# Designing an antibody Fv against the toxin RelE1

The target is toxin RelE1 from Pseudomonadota: MHRVLFTERARADLDRLHAFLDAKSPRAAKRAVQRIIEGIDLLALFPRSGVIVKGDLRNAFIRFGHSRYVVRYKIDADTVLITRIWHGKEARK

Starting Fv, with heavy (H:) and light (L:) chains each numbered sequentially: VH: EVQLQQSGAELVRAGSSVKMSCKASGYTSTSGLMNWVKQRPGQGLEWIGYIYTGDGNTKYNEKFKGKTTLTVDKSSSTAYMQLRSLTSEDSAVYFCARKFWGLDGQPRDYWGQGTTLTVSS VL: DIQMTQTTSSLSASLGDRVTISCRASQDVEIWLNWYQQKPDGTVSLLIYYTSKLASGVPSRFSGSGSGTDYSLTISNLEQEDIATYFCQQEDDYPFTFGGGTKLEIK

Co-folded model of the target and the binder:
């Protein structure tokens, strides 16, 4: 079982995604983040389940209602390192 | 760990304004919801509003709209709350509290030590 | 606004006791209920979030439960450091609101 860690950029992505939804519905914001975290926790069990994007980077896709979130990560020894998280309609940075 | 250091106690006259600060240190993160909470003596806690430190967007409790302005200076990791047209009802301890997601993906909710405001007539 | 009611404003108990503090919401707040501890020196910290999840560093003698409109915080094996005022807070809808607090004293 792999350990999950977030980069500072990834945890700030969570803050941004939460804040965006929270302005409309604090309940929806918390549920969306919970859904994202649940999807990330599955990467601890199935780290190679994401789609290879470039080099050692992978994307996992998390649905929440009509929204799709993208989690970019890599596998480093026993660690799943979450590097970016964004909404499917956002420009990735 | 994140530490929130609030500015010192204030004694001000009714009718004036005051601006208090809340500086974040410890973590390098500048993002998260900075909440402000009022506690009058012998009373519970009232949520005033928040500012998202990432883009400066705010949300206010309707009771505090017009009374309160929240701002943030990202370069100094400091949030500010200004209270206007002070009355004795504004005498209270004011807390800042930062909500954010940690490096382990778990929610965090850290509070400053509080700033005591006394409004004199 | 969602009103949060803690009908017990103060409570005395002995060291080692099991204490339960109640909180009632004016409407269903699902799991979005937190508990905060305010020490006598004024320090406030999160104890429980999402009804039953322990915040980082909180001793396991604290537990939370409830659903809908009725929630409780339980402290098992009461210790001297548990002298504090305990507040519930809902985060279901803005404005976020707190209960009036329950002051816990040790006999």

All structures and binding effects here are computed rather than measured, so they may be mistaken.

## 1. What does H:L33N do in CDR-H1?

Result: The substitution is predicted to improve binding. H:Leu33 only grazes the target's His18, Ala19 and Asp22, whereas asparagine hydrogen-bonds to Asp22. An amide probably suits this carboxylate better than a hydrocarbon does. This candidate becomes the parent sequence.

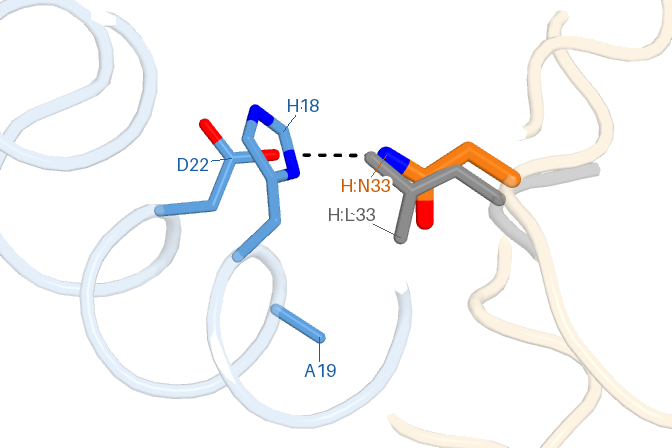
H:L33N near target His18, Ala19 and Asp22, with the old side chain gray, the new one orange and target residues blue. In every panel, a dashed line is a polar contact in that particular model; the text counts only contacts that most of the models share.

## 2. How do H:L103G and H:D104N affect CDR-H3?

Result: Predicted affinity decreases sharply. Glycine keeps the main-chain hydrogen bond to target Phe6 but gives up leucine's packing against Arg11. Position 104 stays peripheral with either side chain. Lost packing, a looser loop or the missing charge could be responsible, and the pair is dropped.

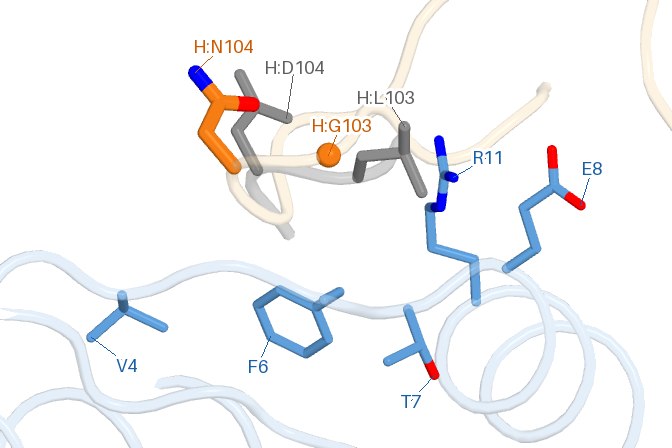
H:L103G and H:D104N beside target Val4, Phe6, Thr7, Glu8 and Arg11.

## 3. What happens with L:D92W and L:Y94D in CDR-L3?

Result: The modelled interaction is about as strong as before. Position 92 trades a salt bridge with target Arg27 for packing against Arg27, Lys30 and Arg31. Position 94 still rests on Pro26 but loses its hydrogen bonds to Asp22. Gains and losses may cancel, and the parent sequence stays.

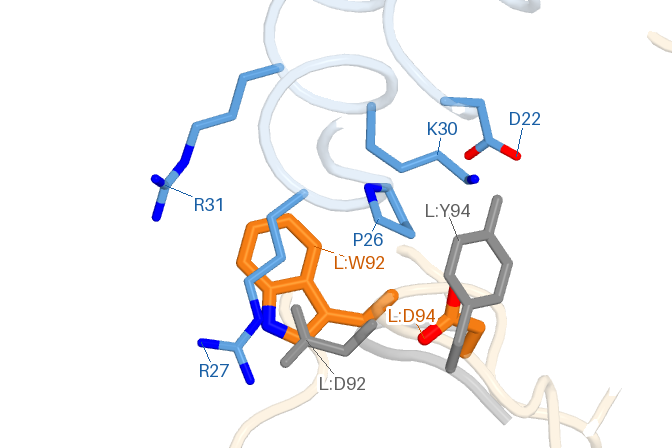
L:D92W and L:Y94D with target Asp22, Pro26, Arg27, Lys30 and Arg31.

## 4. What is the effect of H:L103P in CDR-H3?

Result: Proline is expected to hurt and is not kept. Like leucine, it bonds to the backbone of target Phe6 and packs against Arg11, so its own contacts do not explain the decline. Nearby, H:Trp101 loses its backbone hydrogen bond to Asp15, though another bond to that residue forms. The rigid ring may shift the loop.

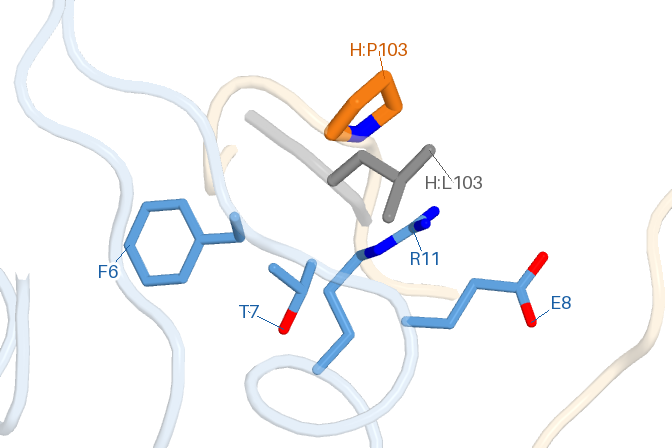
H:L103P next to target Phe6, Thr7, Glu8 and Arg11.

## 5. What follows from H:Y50L in CDR-H2 with L:Y94H in CDR-L3?

Result: Predicted affinity increases. Both tyrosines hydrogen-bond to target Asp22 in the parent sequence. H:Leu50 hardly reaches it, while L:His94 packs against Asp22 and Pro26. H:Asn33 also loses its bond to Asp22, but H:Tyr52 now bonds to that residue and to the Ala23 backbone. This rearrangement may explain the gain, though neither substitution can be credited from this candidate alone. Both are carried forward.

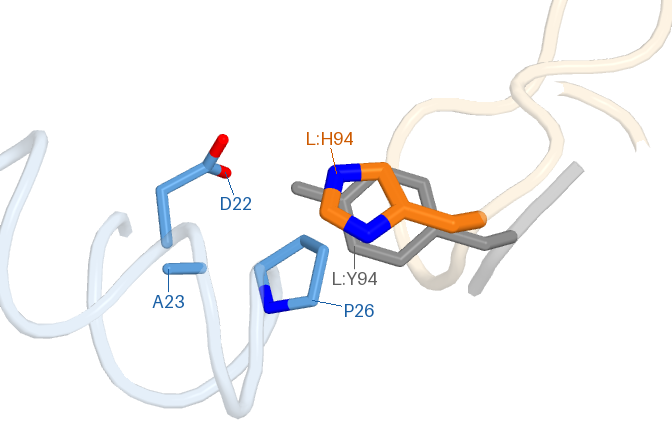
L:Y94H alongside target Asp22, Ala23 and Pro26.

## 6. How does L:H94L fare in CDR-L3?

Result: The modelled interaction gets much weaker, so histidine stays. Leucine makes no lasting contact where histidine lies against target Asp22 and Pro26, and H:Ser29 and H:Ser31 lose their hydrogen bonds to Arg11. A flat, polar ring seems to fit here better than a branched hydrocarbon.

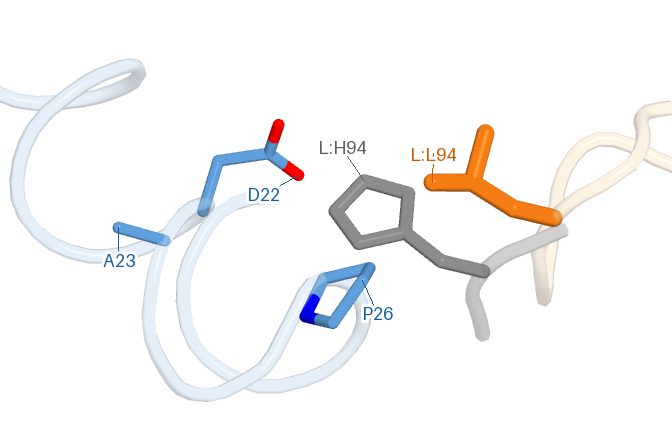
L:H94L near target Asp22, Ala23 and Pro26.

## 7. What does H:L50Y do in CDR-H2?

Result: Restoring tyrosine is predicted to impair binding. Unlike leucine, it packs against target Asp22 and hydrogen-bonds to it, but H:Tyr52 loses its own bond there and H:Ser31 stops packing on Ala12 and Asp15. With L:His94 present, the smaller leucine appears to let its neighbors settle better, and it is retained.

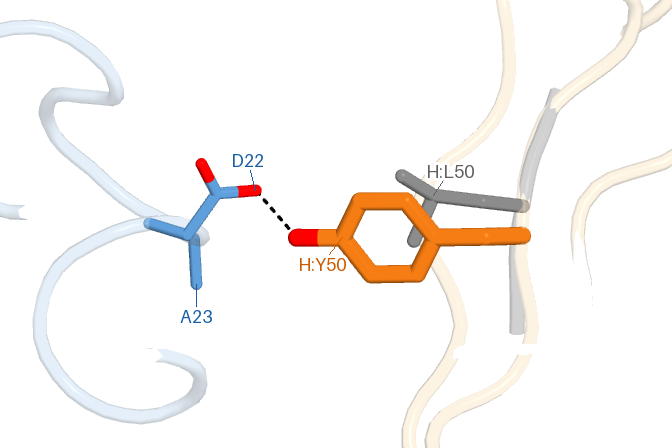
H:L50Y beside target Asp22 and Ala23.

## 8. What comes of H:K59E in CDR-H2 with H:W101K in CDR-H3?

Result: Together they are expected to hurt considerably, and neither is kept. H:Glu59 loses lysine's hydrogen bond to the target Ala23 backbone and puts a negative charge near Asp22. H:Lys101 still touches Leu14 but lacks tryptophan's packing on His18 and Val33 and its backbone bond to Asp15. Repulsion and lost packing are both plausible causes.

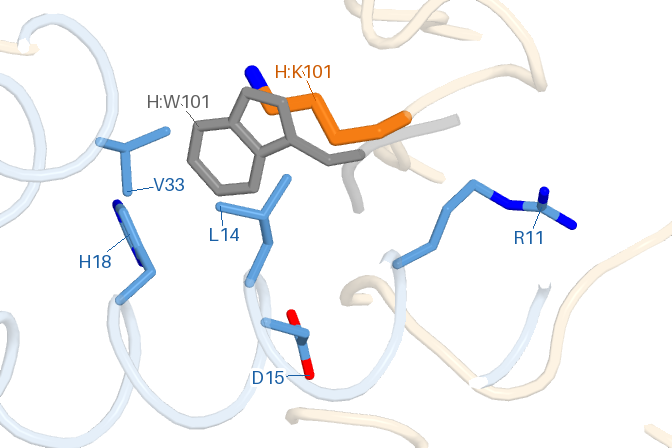
H:W101K among target Arg11, Leu14, Asp15, His18 and Val33.

## 9. How does H:L103F affect CDR-H3?

Result: Predicted affinity is essentially unchanged, and leucine remains. Phenylalanine preserves the backbone bond to target Phe6 and the packing on Arg11, and also reaches Thr7 and Glu8. The site apparently has room for a larger hydrophobic group without rewarding it.

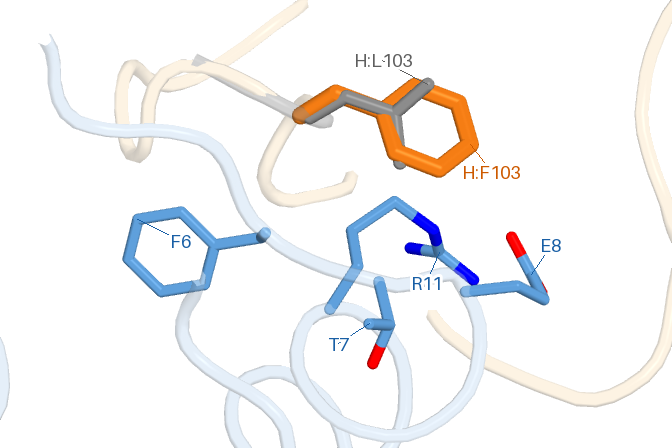
H:L103F with target Phe6, Thr7, Glu8 and Arg11.

## 10. What happens with H:W101L in CDR-H3?

Result: Predicted affinity decreases steeply, so the substitution is discarded. Tryptophan packs against target Leu14, His18 and Val33 while its backbone bonds to Arg11 and Asp15. Leucine keeps only the Val33 contact. Hydrophobicity alone seems insufficient, perhaps because a broad ring is needed to seat the loop.

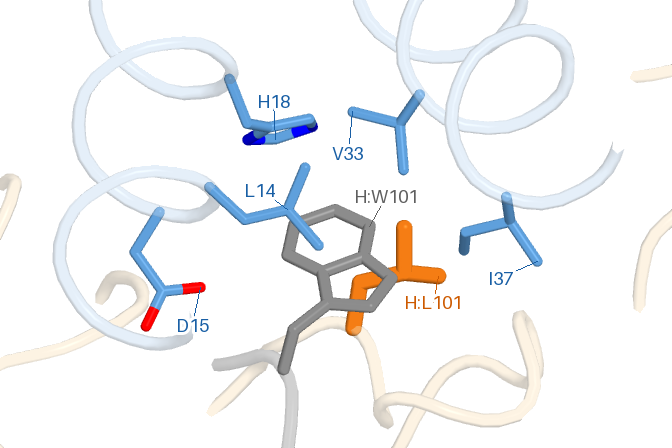
H:W101L facing target Leu14, Asp15, His18, Val33 and Ile37.

## 11. What do L:I31K in CDR-L1 and L:H94Y in CDR-L3 do together?

Result: The pair is predicted to impair binding severely and is set aside. L:Ile31 only brushes target Gln34, and lysine finds no steady partner. L:Tyr94 keeps histidine's packing on Asp22 and Pro26 and adds a hydrogen bond to Asp22, so local contacts do not explain the loss. Farther off, H:Ser29 and H:Ser31 release Arg11. Neither substitution can be blamed individually.

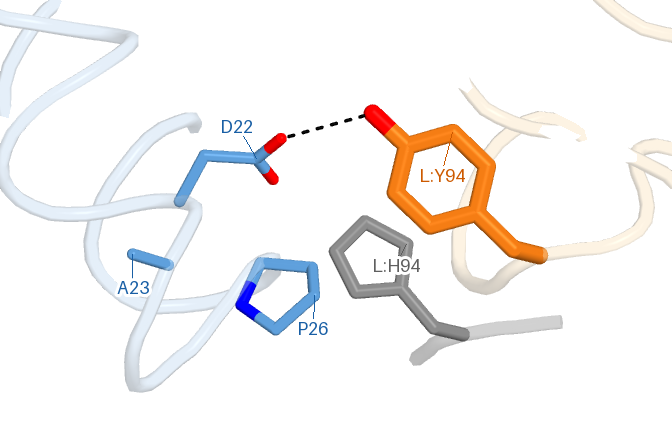
L:H94Y next to target Asp22, Ala23 and Pro26.

## 12. What is the effect of H:K59S in CDR-H2?

Result: The modelled interaction gets far weaker, and lysine stays. Lysine packs against target Ala23 and hydrogen-bonds to its backbone, while the short serine makes no stable contact. CDR-H1 also loses bonds to Glu8 and Arg11, which suggests a disturbance beyond this position.

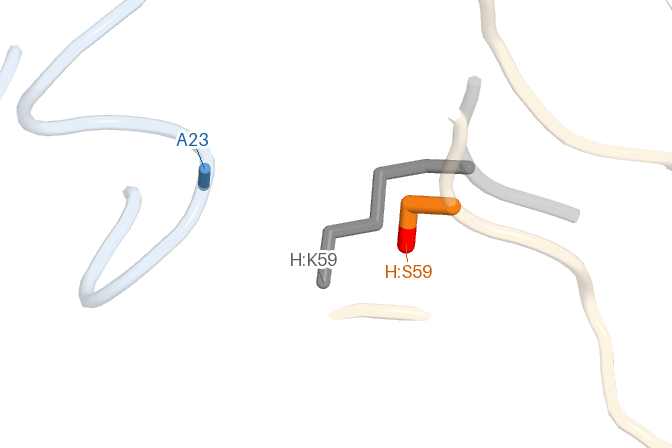
H:K59S near target Ala23.

## 13. How does H:W101F fare in CDR-H3?

Result: Phenylalanine is expected to help, and this candidate becomes the parent sequence. It keeps tryptophan's backbone bonds to target Arg11 and Asp15 and its packing on Leu14, His18 and Val33, and adds packing on Asp15. The smaller ring may fit this helical surface more snugly while providing the flat face that leucine lacks.

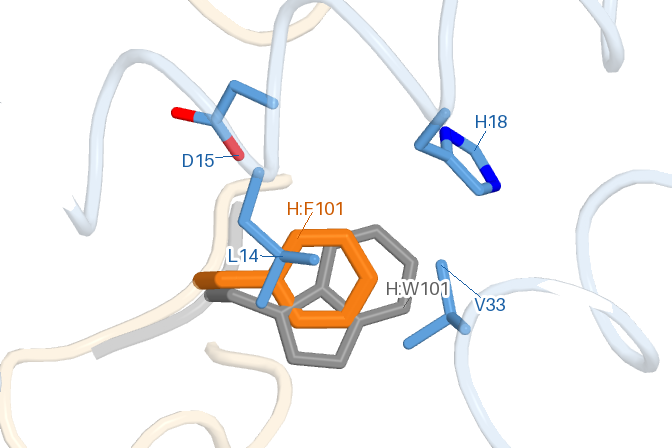
H:W101F against target Leu14, Asp15, His18 and Val33.

## 14. What does H:K59F do in CDR-H2?

Result: Predicted affinity holds roughly level, and lysine is retained. Phenylalanine gives up the contacts with target Ala23, just as serine does, so those contacts cannot explain why the two outcomes differ. Side-chain bulk may matter here, although the parent sequence has also changed between the two candidates.

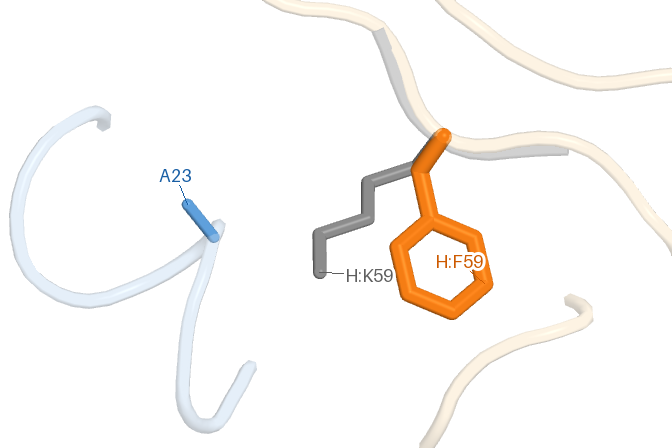
H:K59F beside target Ala23.

## 15. What follows from H:Y52N in CDR-H2?

Result: Asparagine is expected to hurt badly and is not adopted. Tyrosine lies across target Ala19, Asp22 and Ala23, hydrogen-bonding to Asp22 and the Ala23 backbone. Asparagine merely skims Ala19 and Phe20. It probably lacks both the ring to cover the small alanines and the reach to make those bonds.

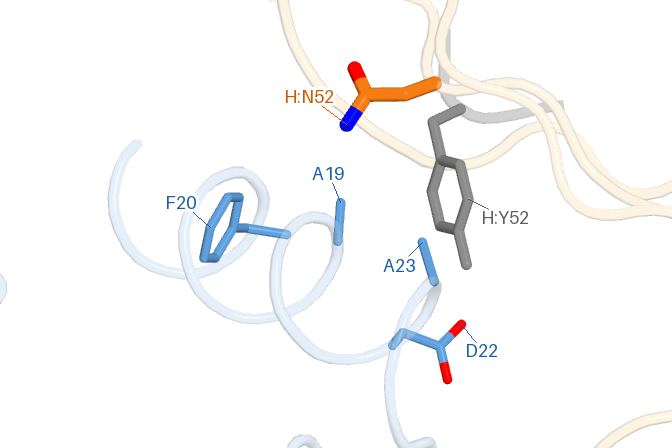
H:Y52N with target Ala19, Phe20, Asp22 and Ala23.

## 16. What happens with H:F101H in CDR-H3?

Result: The modelled interaction neither strengthens nor weakens appreciably, so phenylalanine stays. Histidine keeps the backbone bonds and the packing on target Leu14, His18 and Val33, and exchanges packing on Asp15 for a hydrogen bond. Ring shape seems to count for more than polarity here.

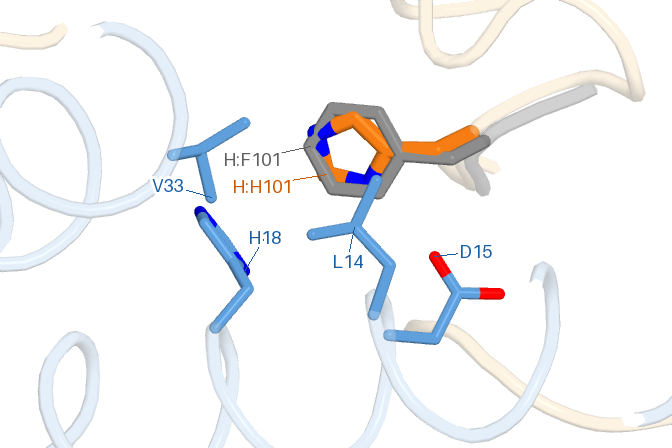
H:F101H among target Leu14, Asp15, His18 and Val33.

## Which design leads, and what does RelE1 want from a binder?

Candidate 13 is the best overall. It carries H:L33N, H:Y50L, H:W101F and L:Y94H, and is predicted to bind much more strongly than the starting Fv, with a confidently modelled interface.

Its sequence: VH: EVQLQQSGAELVRAGSSVKMSCKASGYTSTSGNMNWVKQRPGQGLEWIGLIYTGDGNTKYNEKFKGKTTLTVDKSSSTAYMQLRSLTSEDSAVYFCARKFFGLDGQPRDYWGQGTTLTVSS VL: DIQMTQTTSSLSASLGDRVTISCRASQDVEIWLNWYQQKPDGTVSLLIYYTSKLASGVPSRFSGSGSGTDYSLTISNLEQEDIATYFCQQEDDHPFTFGGGTKLEIK

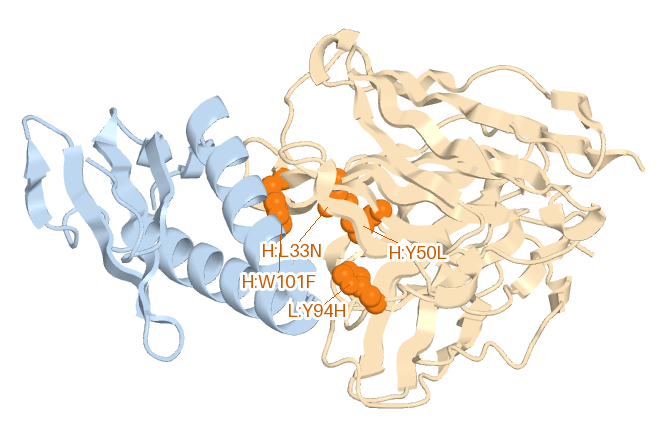
The final complex, with the target pale blue, the binder pale orange and side chains that differ from the start as orange spheres.

The predictions favor a compact aromatic ring, phenylalanine or histidine, at H:101. It covers target Leu14, His18 and Val33 while its backbone bonds to Arg11 and Asp15. Nearby, H:103 pairs with the Phe6 backbone and accepts leucine or phenylalanine against Arg11.

Around target Asp22, they favor tyrosine at H:52, leucine over tyrosine at H:50, histidine at L:94 against Pro26, and a large side chain such as lysine or phenylalanine at H:59. Asparagine beats leucine at H:33 in the starting context, although its bond to Asp22 does not persist.

Other contacts in the final model are not tested individually. H:Tyr27, H:Ser29 and H:Ser31 hydrogen-bond to target Arg11, with H:Ser31 also bonding to Asp15. Acidic L:Glu30 and L:Asp92 meet the basic Arg27 and Arg31 patch, while L:Trp32 packs on Lys30, Arg31 and Gln34.

The predictions argue against leucine at H:101 or L:94, asparagine at H:52, serine at H:59 and proline at H:103. They also discourage adding a hydrogen bond to Asp22 at the expense of neighboring contacts.